# Editing a nanobody against an HMA domain-containing protein

The target was an HMA domain-containing protein from Marinobacterium.

Target sequence: MTHEYHFNLVGVSCGGCVKTIETRFAASGEVASAEFDLASKTVIVRTAASSEAIIDLIQDAGYNARLEE

Starting nanobody, numbered sequentially along the chain: QVQLQESGGGLVQTGGSLRLSCKASGRTSSLSYMAWSRQAPGKQREFVASIATYRDIRYYSGSVKGRFTVSRDNAKETVYLQMNDLKPEDSAVYYCAATDDPDTFYELEDFDYWGRGTQVTVSS

Folding the sequences together gives this model.
């Protein structure tokens, strides 16, 4: 079952920060799609994994995230 | 060599929708990202959205605030921009761009290939 999670990204100030997060998503193989909004610093993730697993990937990239809703 | 051709622009009322298309042709197999930008009269060209060619990864500027969706046709050398809830400030020439650099996803000055643009006009 695929979930759609909406996260606010914390501590993200640049496009390079977003690329670092995307690289961790790609390496995990757990993220089917991602939609980044570069001004609001948010991402919509489609995944079969839990929201906590996705937050862990973002934290491994060096940033924090808060789930919306 | 890559050629890009936009279509789908036109005149629309505030609150309306348009769907732009960008067809890429030529040596397209090395492209990593395709993008949409726009330029209104008297303003600098601005980034709107981009999509990777190798995964479902999309990037948006904040100015479009969930109203626009970029997508790509699997069969496909074609990228779309679905524009909903259009406002007069969205009026601009919309340009398609492409790059073969996998690290260039939003910096417009680093995109190598550009279309000629399609006009979108949103009336009040």
């Amino acid at each position: 079952m695929t979930h759609e999670y909406h996260f606010n990204l914390v501590g993200v100030s640049c496009g390079g920060c977003v690329k670092t997060i995307e690289t961790r998503f790609a390496a995990s193989g757990e993220v089917a799609s991602a939609e980044f909004d570069l001004a609001s610093k948010t991402v919509i993730v489609r995944t079969a994994a839990s929201s906590e697993a996705i937050i862990d990937l973002i934290q491994d990239a060096g940033y924090n995230a808060r789930l919306e809703e | 060599q890559v050629q890009l051709q936009e279509s789908g622009g036109g005149l629309v009322q505030t609150g309306g929708s348009l769907r732009l298309s960008c067809k890429a042709s030529g040596r397209t197999s090395s492209l990593s990202y395709m993008a949409w930008s726009r330029q209104a009269p008297g303003k600098q060209r601005e980034f709107v959205a981009s999509i990777a060619t190798y995964r479902d990864i999309r990037y948006y500027s904040g100015s479009v605030k969930g109203r626009f969706t970029v997508s790509r046709d699997n069969a496909k050398e074609t990228v779309y921009l679905q524009m909903n809830d259009l406002k007069p400030e969205d009026s601009a020439v919309y340009y398609c761009a492409a790059t073969d650099d996998p690290d260039t996803f939003y910096e417009l000055e680093d995109f190598d290939y550009w279309g000629r643009g399609t006009q979108v006009t949103v009336s009040s």

Nothing was measured in the lab: structures and outcomes alike were computed predictions.

## Mutant 1: R to G at position 58, Y to F at position 59

The binder bearing these two CDR2 edits was predicted to engage the target less tightly than the parent, the best design so far. Binder R58 had formed backbone hydrogen bonds with target A34 and F36 and a salt bridge with E35, while binder Y59 lay against target V18, F36 and L38. Glycine removes the side chain and loosens the backbone, which may have disturbed this strand pairing. However, the mutant could not be placed reliably on the target, and neither edit was kept.

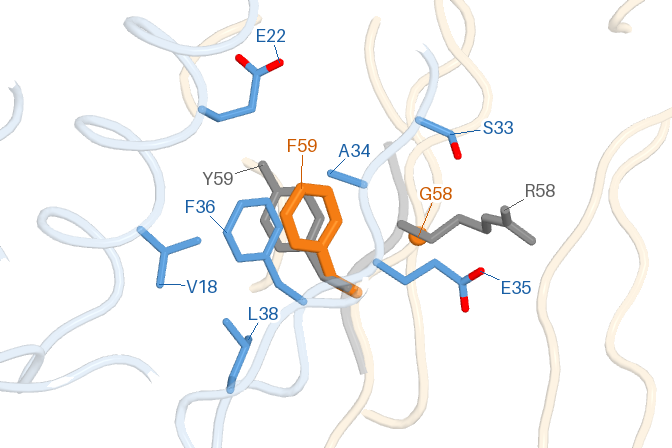
R to G at position 58 and Y to F at position 59 are overlaid on the parent's pose, with old side chains gray, new ones orange, and target residues including E35 and F36 blue. The close-ups each come from a single predicted structure, whose polar contacts are dashed; the text goes by what most predictions agree on, which may be fewer bonds.

## Mutant 2: I to D at position 57, Y to F at position 106

This pair impaired predicted binding and was dropped. Binder I57 had rested on target E22 and F36, and binder Y106, in CDR3, on target G15 and L38. No dependable structure emerged. An aspartate between a glutamate and an aromatic ring plausibly brought repulsion and poor packing, though the edits were not separated.

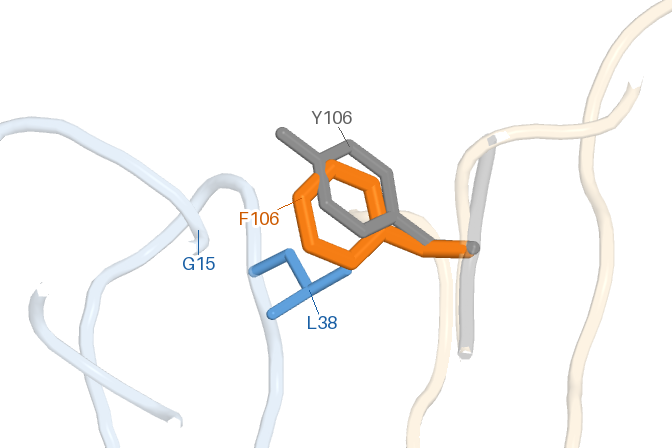
Y to F at position 106 is overlaid on the parent's pose beside target G15 and L38.

## Mutant 3: Y to T at position 106

Under this edit, the modelled interface became weaker, and the parent stayed. The mutant's placement was uncertain, but threonine was probably too short to replace the ring's packing on target G15 and L38, and may have offered nothing in exchange.

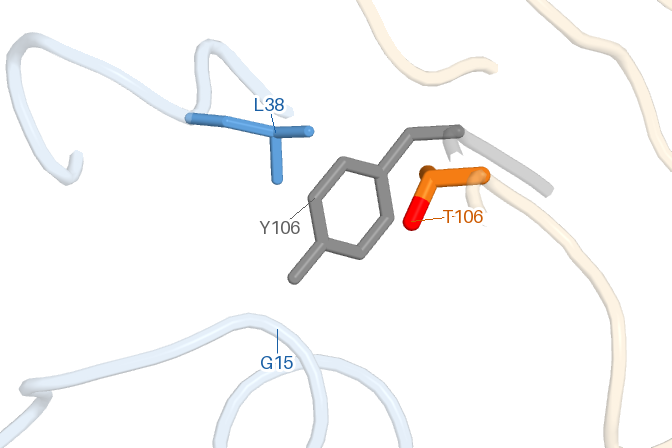
Y to T at position 106 is shown with target G15 and L38.

## Mutant 4: Y to F at position 33, F to V at position 105

These edits neither clearly helped nor hurt computed binding, and were not adopted. Binder Y33, in CDR1, had only grazed target K19, and phenylalanine made no lasting contact. Binder V105 still leaned on target K19, as F105 had. A hydrogen bond from binder Y106 to the backbone of target G15 appeared, while one from the backbone of binder P102 to target K19 disappeared, perhaps an even trade.

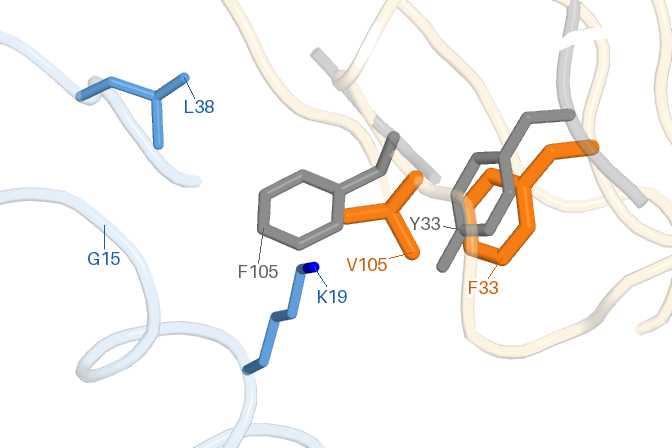
Y to F at position 33 and F to V at position 105 appear with target G15, K19 and L38.

## Mutant 5: R to L at position 55, I to L at position 57

Introduced into the parent, the two leucines produced about no net change in predicted binding and were not retained. Binder L55 kept arginine's contact with target A26 but lost its salt bridge to E22. Binder L57 still touched target E22 and exchanged F36 for A34. The salt bridge therefore seemed dispensable, at least in this pairing.

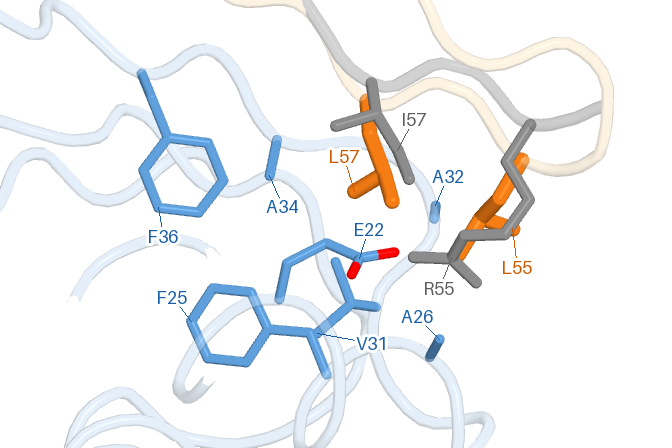
R to L at position 55 and I to L at position 57 appear with target E22, A26, A34 and F36.

## Mutant 6: I to N at position 57, Y to T at position 106

Predicted affinity after these edits stood below that of the parent, which remained in place. The new contacts could not be trusted. Binder T106 had already been unfavorable alone, so any added cost of a polar asparagine beside target F36 was unresolved.

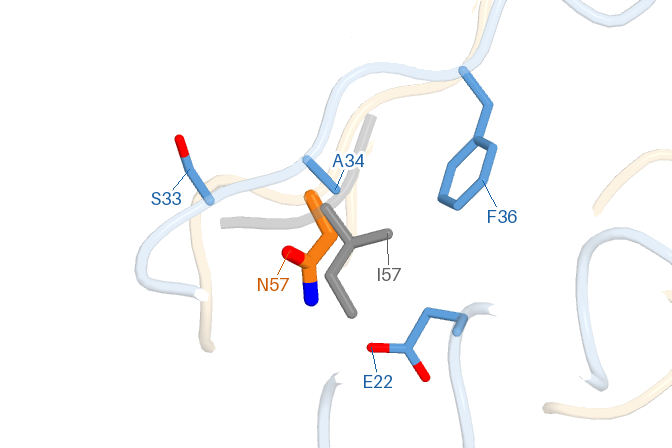
I to N at position 57 is overlaid on the parent's pose near target E22, A34 and F36.

## Mutant 7: Y to R at position 59

The binder bearing this arginine was expected to engage the target less tightly than the parent, and was set aside. No reliable arrangement was found. Target V18, F36 and L38 form a hydrophobic patch, where burying a charge would probably cost its water shell without supplying a partner.

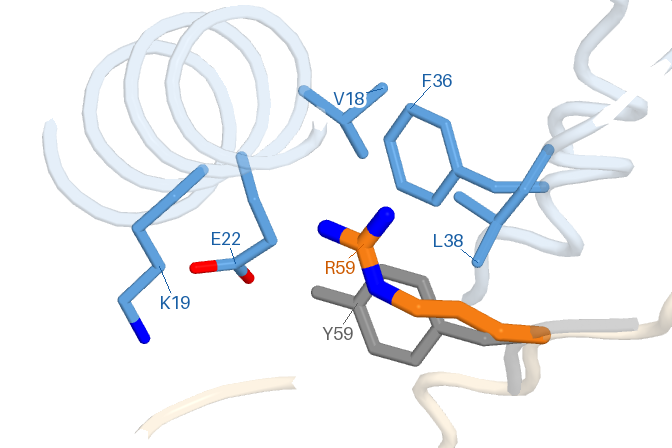
Y to R at position 59 is overlaid on the parent's pose against target V18, F36 and L38.

## Mutant 8: A to V at position 52, R to P at position 55

This combination impaired modelled binding and was discarded. Binder A52 had made no stable target contact, whereas R55 reached target E22 and A26. Since leucine had been tolerated at position 55, the missing salt bridge seemed an insufficient explanation. Proline may have distorted CDR2, or valine crowded it, but the structure was too uncertain to tell.

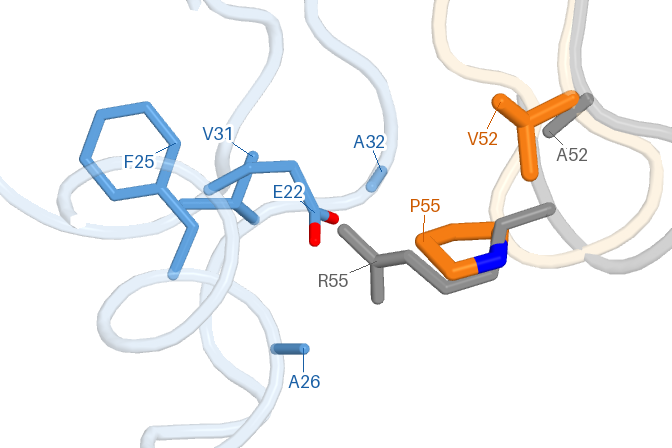
A to V at position 52 and R to P at position 55 are overlaid on the parent's pose near target E22 and A26.

## Mutant 9: D to S at position 56, Y to R at position 59

Under these edits, the predicted interface became weaker, leaving the parent unchanged. Binder D56 had touched target S33 and paired with the backbone of A34, a bond that serine could in principle preserve. The mutant had no trustworthy placement, but binder R59, unfavorable by itself, was the likelier cause.

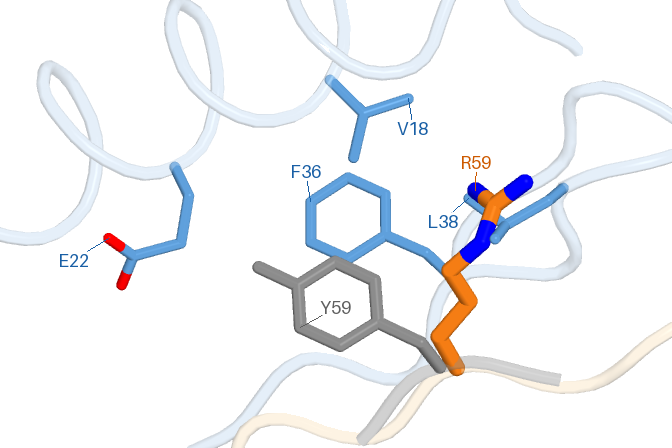
Y to R at position 59 is superposed on the parent's pose with target V18, E22, F36 and L38.

## Mutant 10: Y to K at position 54, R to Y at position 58

Together these edits helped computed binding, and the mutant became the parent. Binder Y54 had only brushed target K19, and lysine found no steady partner. Binder Y58 retained the backbone bonds to target A34 and F36 and the packing on E35, giving up the salt bridge. Tyrosine suits β-strands and may have steadied the pairing, although the contacts did not explain the gain and neither edit was isolated.

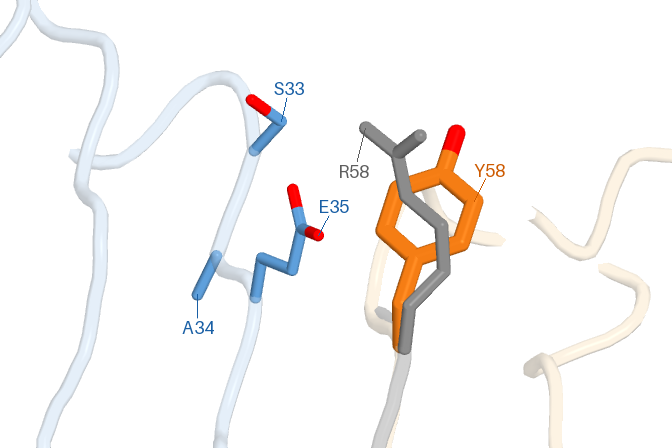
R to Y at position 58 is shown beside target S33, A34 and E35.

## Mutant 11: Y to I at position 59

Introduced into the new parent, isoleucine produced a large gain in predicted binding and was carried forward. In that parent, binder Y59 had reached only target V18 and F36, whereas I59 also reached L38. A compact, branched hydrocarbon apparently fitted this patch better than a bulky ring or a charged arginine.

CDR3 contacts shifted too. Binder F105 gained target E22, binder Y106 moved from target G15 to V18, and binder P102 lost its hydrogen bond to target K19. Some of the benefit may thus have come through neighboring side chains.

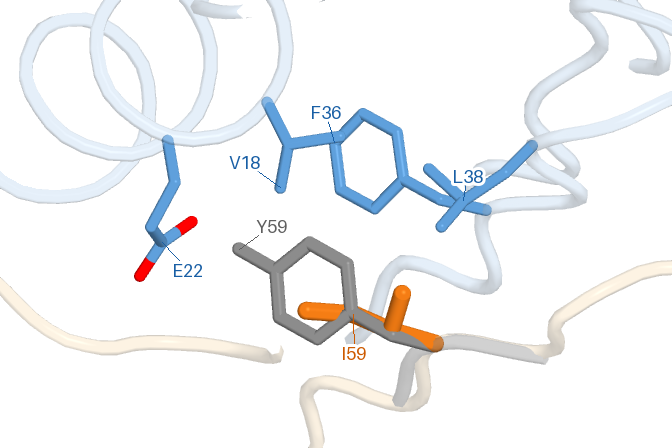
Y to I at position 59 is shown among target V18, E22, F36 and L38.

## Mutant 12: Y to A at position 58, Y to E at position 106

Expected affinity after these edits stood far below the parent's, so neither was kept. Binder A58 preserved the backbone bonds but no longer covered target E35. Binder E106 held on to target L38 but lost V18, and the salt bridge between binder D103 and target K19 broke. Backbone pairing alone seemed insufficient, though the loss could not be assigned to one edit.

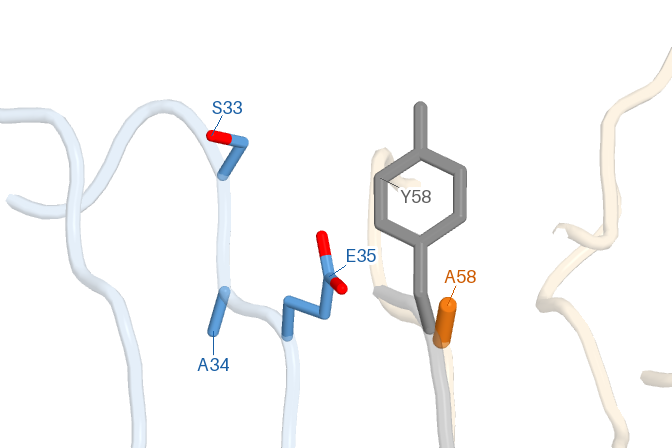
Y to A at position 58 is shown beside target S33, A34 and E35.

## Mutant 13: R to L at position 55, D to N at position 56, I to K at position 59, Y to R at position 106

The binder bearing all four edits was predicted to engage the target far less tightly than the parent, and was dropped. Its position on the target was unresolved. Binder I59 and Y106 had both covered target V18 and L38, so two positive charges there were plausible culprits, consistent with the earlier arginine at position 59.

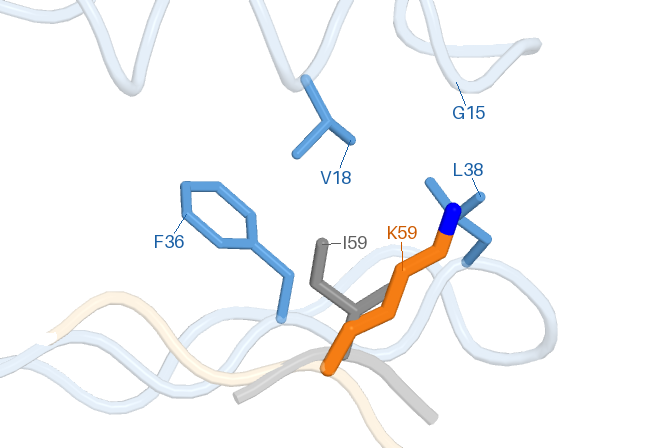
I to K at position 59 appears with target G15, V18, F36 and L38.

## Mutant 14: A to L at position 52, K to Y at position 54

This pair sharply impaired predicted binding, and the parent stayed. Neither binder position had held a steady contact before. Now L52 grazed target E22 and A26, and Y54 grazed target A26.

Around them, binder Y33 gained a hydrogen bond to target E22, while binder R55 left that glutamate for the backbones of target A26 and V31. Binder I59 lost target V18, and binder D103 lost its packing on target K19. The added bulk may have nudged the binder out of its close fit.

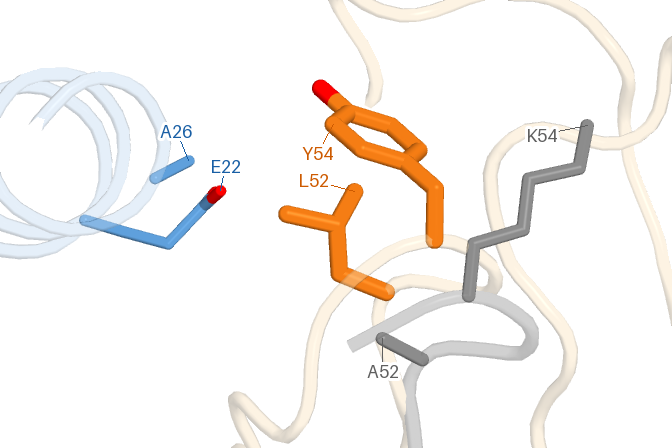
A to L at position 52 and K to Y at position 54 appear with target E22 and A26.

## Mutant 15: Y to R at position 58, I to Y at position 59

Under these two reversions, the modelled interface became much weaker, and they were rejected. Binder R58 recovered its salt bridge with target E35, but Y59 missed target L38. Binder F105 lost target E22, and binder Y106 slid from target V18 back to G15. The restored charge pair apparently could not compensate for poorer packing.

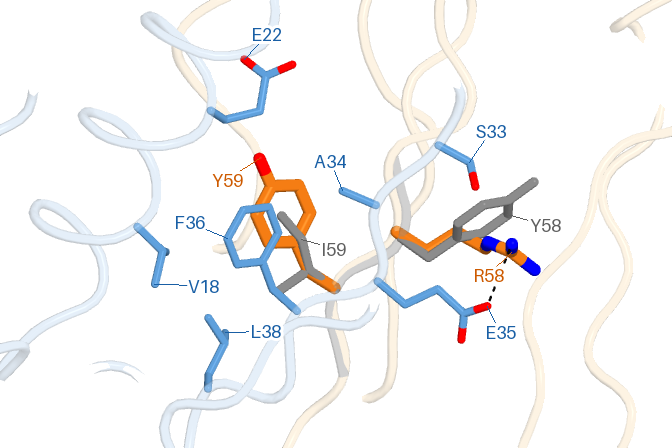
Y to R at position 58 and I to Y at position 59 appear with target V18, E35, F36 and L38.

## Mutant 16: Y to A at position 33, A to L at position 52, D to N at position 56, Y to E at position 106

As a set, these four edits helped computed binding, and all entered the parent. Binder A33 gave up tyrosine's faint contact with target E22, and binder L52 now packed against that residue. Binder N56 kept aspartate's contacts with target S33 and A34. Binder E106 lost target V18 but retained L38 and hydrogen-bonded to the backbone of G16. That glycine sits just before a helix, where exposed backbone NH groups often welcome a carboxylate.

Elsewhere, binder R55 added packing on target E22, and binder T104 on target G16. Target K19 regained its bond to binder P102 while losing its packing and salt bridge with binder D103.

Binder L52 and E106 had each appeared in a mutant that fared much worse, which suggested that context mattered. Perhaps removing the ring at position 33 made room for leucine, but no single edit could take the credit.

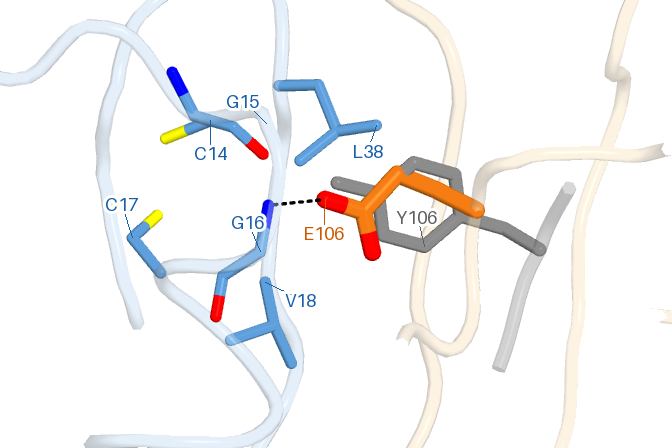
Y to E at position 106 is shown with target C14 through V18 and L38.

## Mutant 17: T to I at position 104, F to W at position 105

Introduced into the parent, these CDR3 edits produced a loss in predicted binding and were not kept. Binder I104 lost threonine's contact with target G16, while W105 touched the same target residues as phenylalanine: V18, K19 and E22. Binder D103 regained packing on target K19, but the hydrogen bonds from binder P102 and E106 vanished. The larger side chains may have displaced the loop.

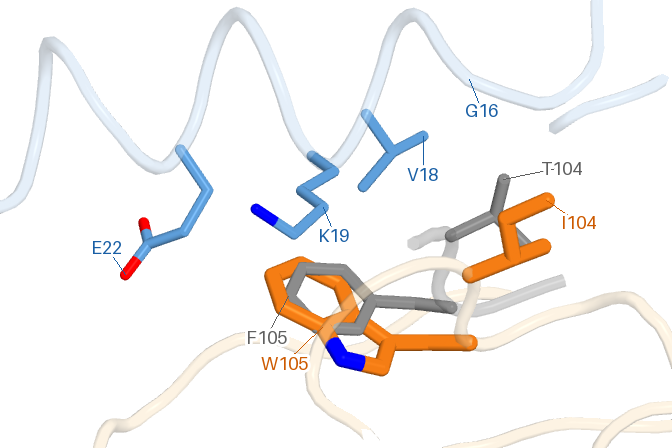
T to I at position 104 and F to W at position 105 appear with target G16, V18, K19 and E22.

## The final design and what the target wanted

Mutant 16 was the best design overall, with far better predicted binding than the start. It carried A33, L52, K54, N56, Y58, I59 and E106.

Final sequence: QVQLQESGGGLVQTGGSLRLSCKASGRTSSLSAMAWSRQAPGKQREFVASILTKRNIYIYSGSVKGRFTVSRDNAKETVYLQMNDLKPEDSAVYYCAATDDPDTFEELEDFDYWGRGTQVTVSS

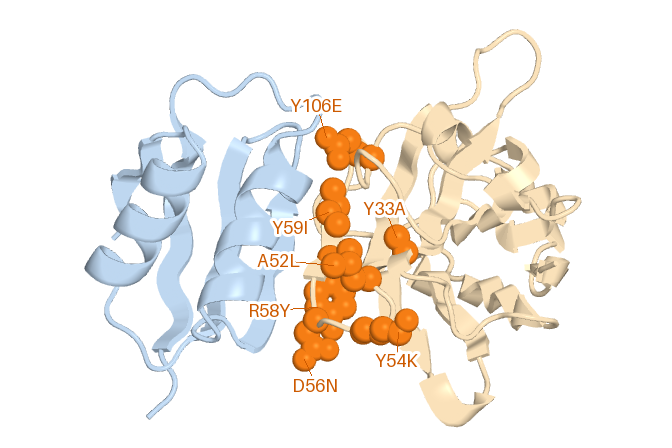
The whole final complex is shown with the target pale blue, the binder pale orange, and side chains that differ from the start as orange spheres.

The predictions favored a binder that paired its backbone, through positions 56, 58 and 60, with target A34, F36 and L38, and covered the adjoining hydrophobic surface. The clearest preference was isoleucine at binder position 59, against target V18, F36 and L38. Around it, the favored designs had an aliphatic side chain at 57, tyrosine at 58 over target E35, and framework F47 on target L38.

In CDR3, the predictions favored a hydrophobic residue at 105 against target K19. Position 106 appeared to need a side chain that reached target L38 and added a second contact, through tyrosine's packing or, in the final combination, glutamate's hydrogen bond to target G16.

The predictions argued against a positive charge at binder position 59 and threonine at 106. Less certainly, because the edits came in groups, they disfavored polar residues at 57, glycine or alanine at 58, proline at 55, extra bulk at 104 and 105, and a larger residue at 52 while Y33 remained. Overall, close packing along a paired strand seemed to count for more than any individual salt bridge.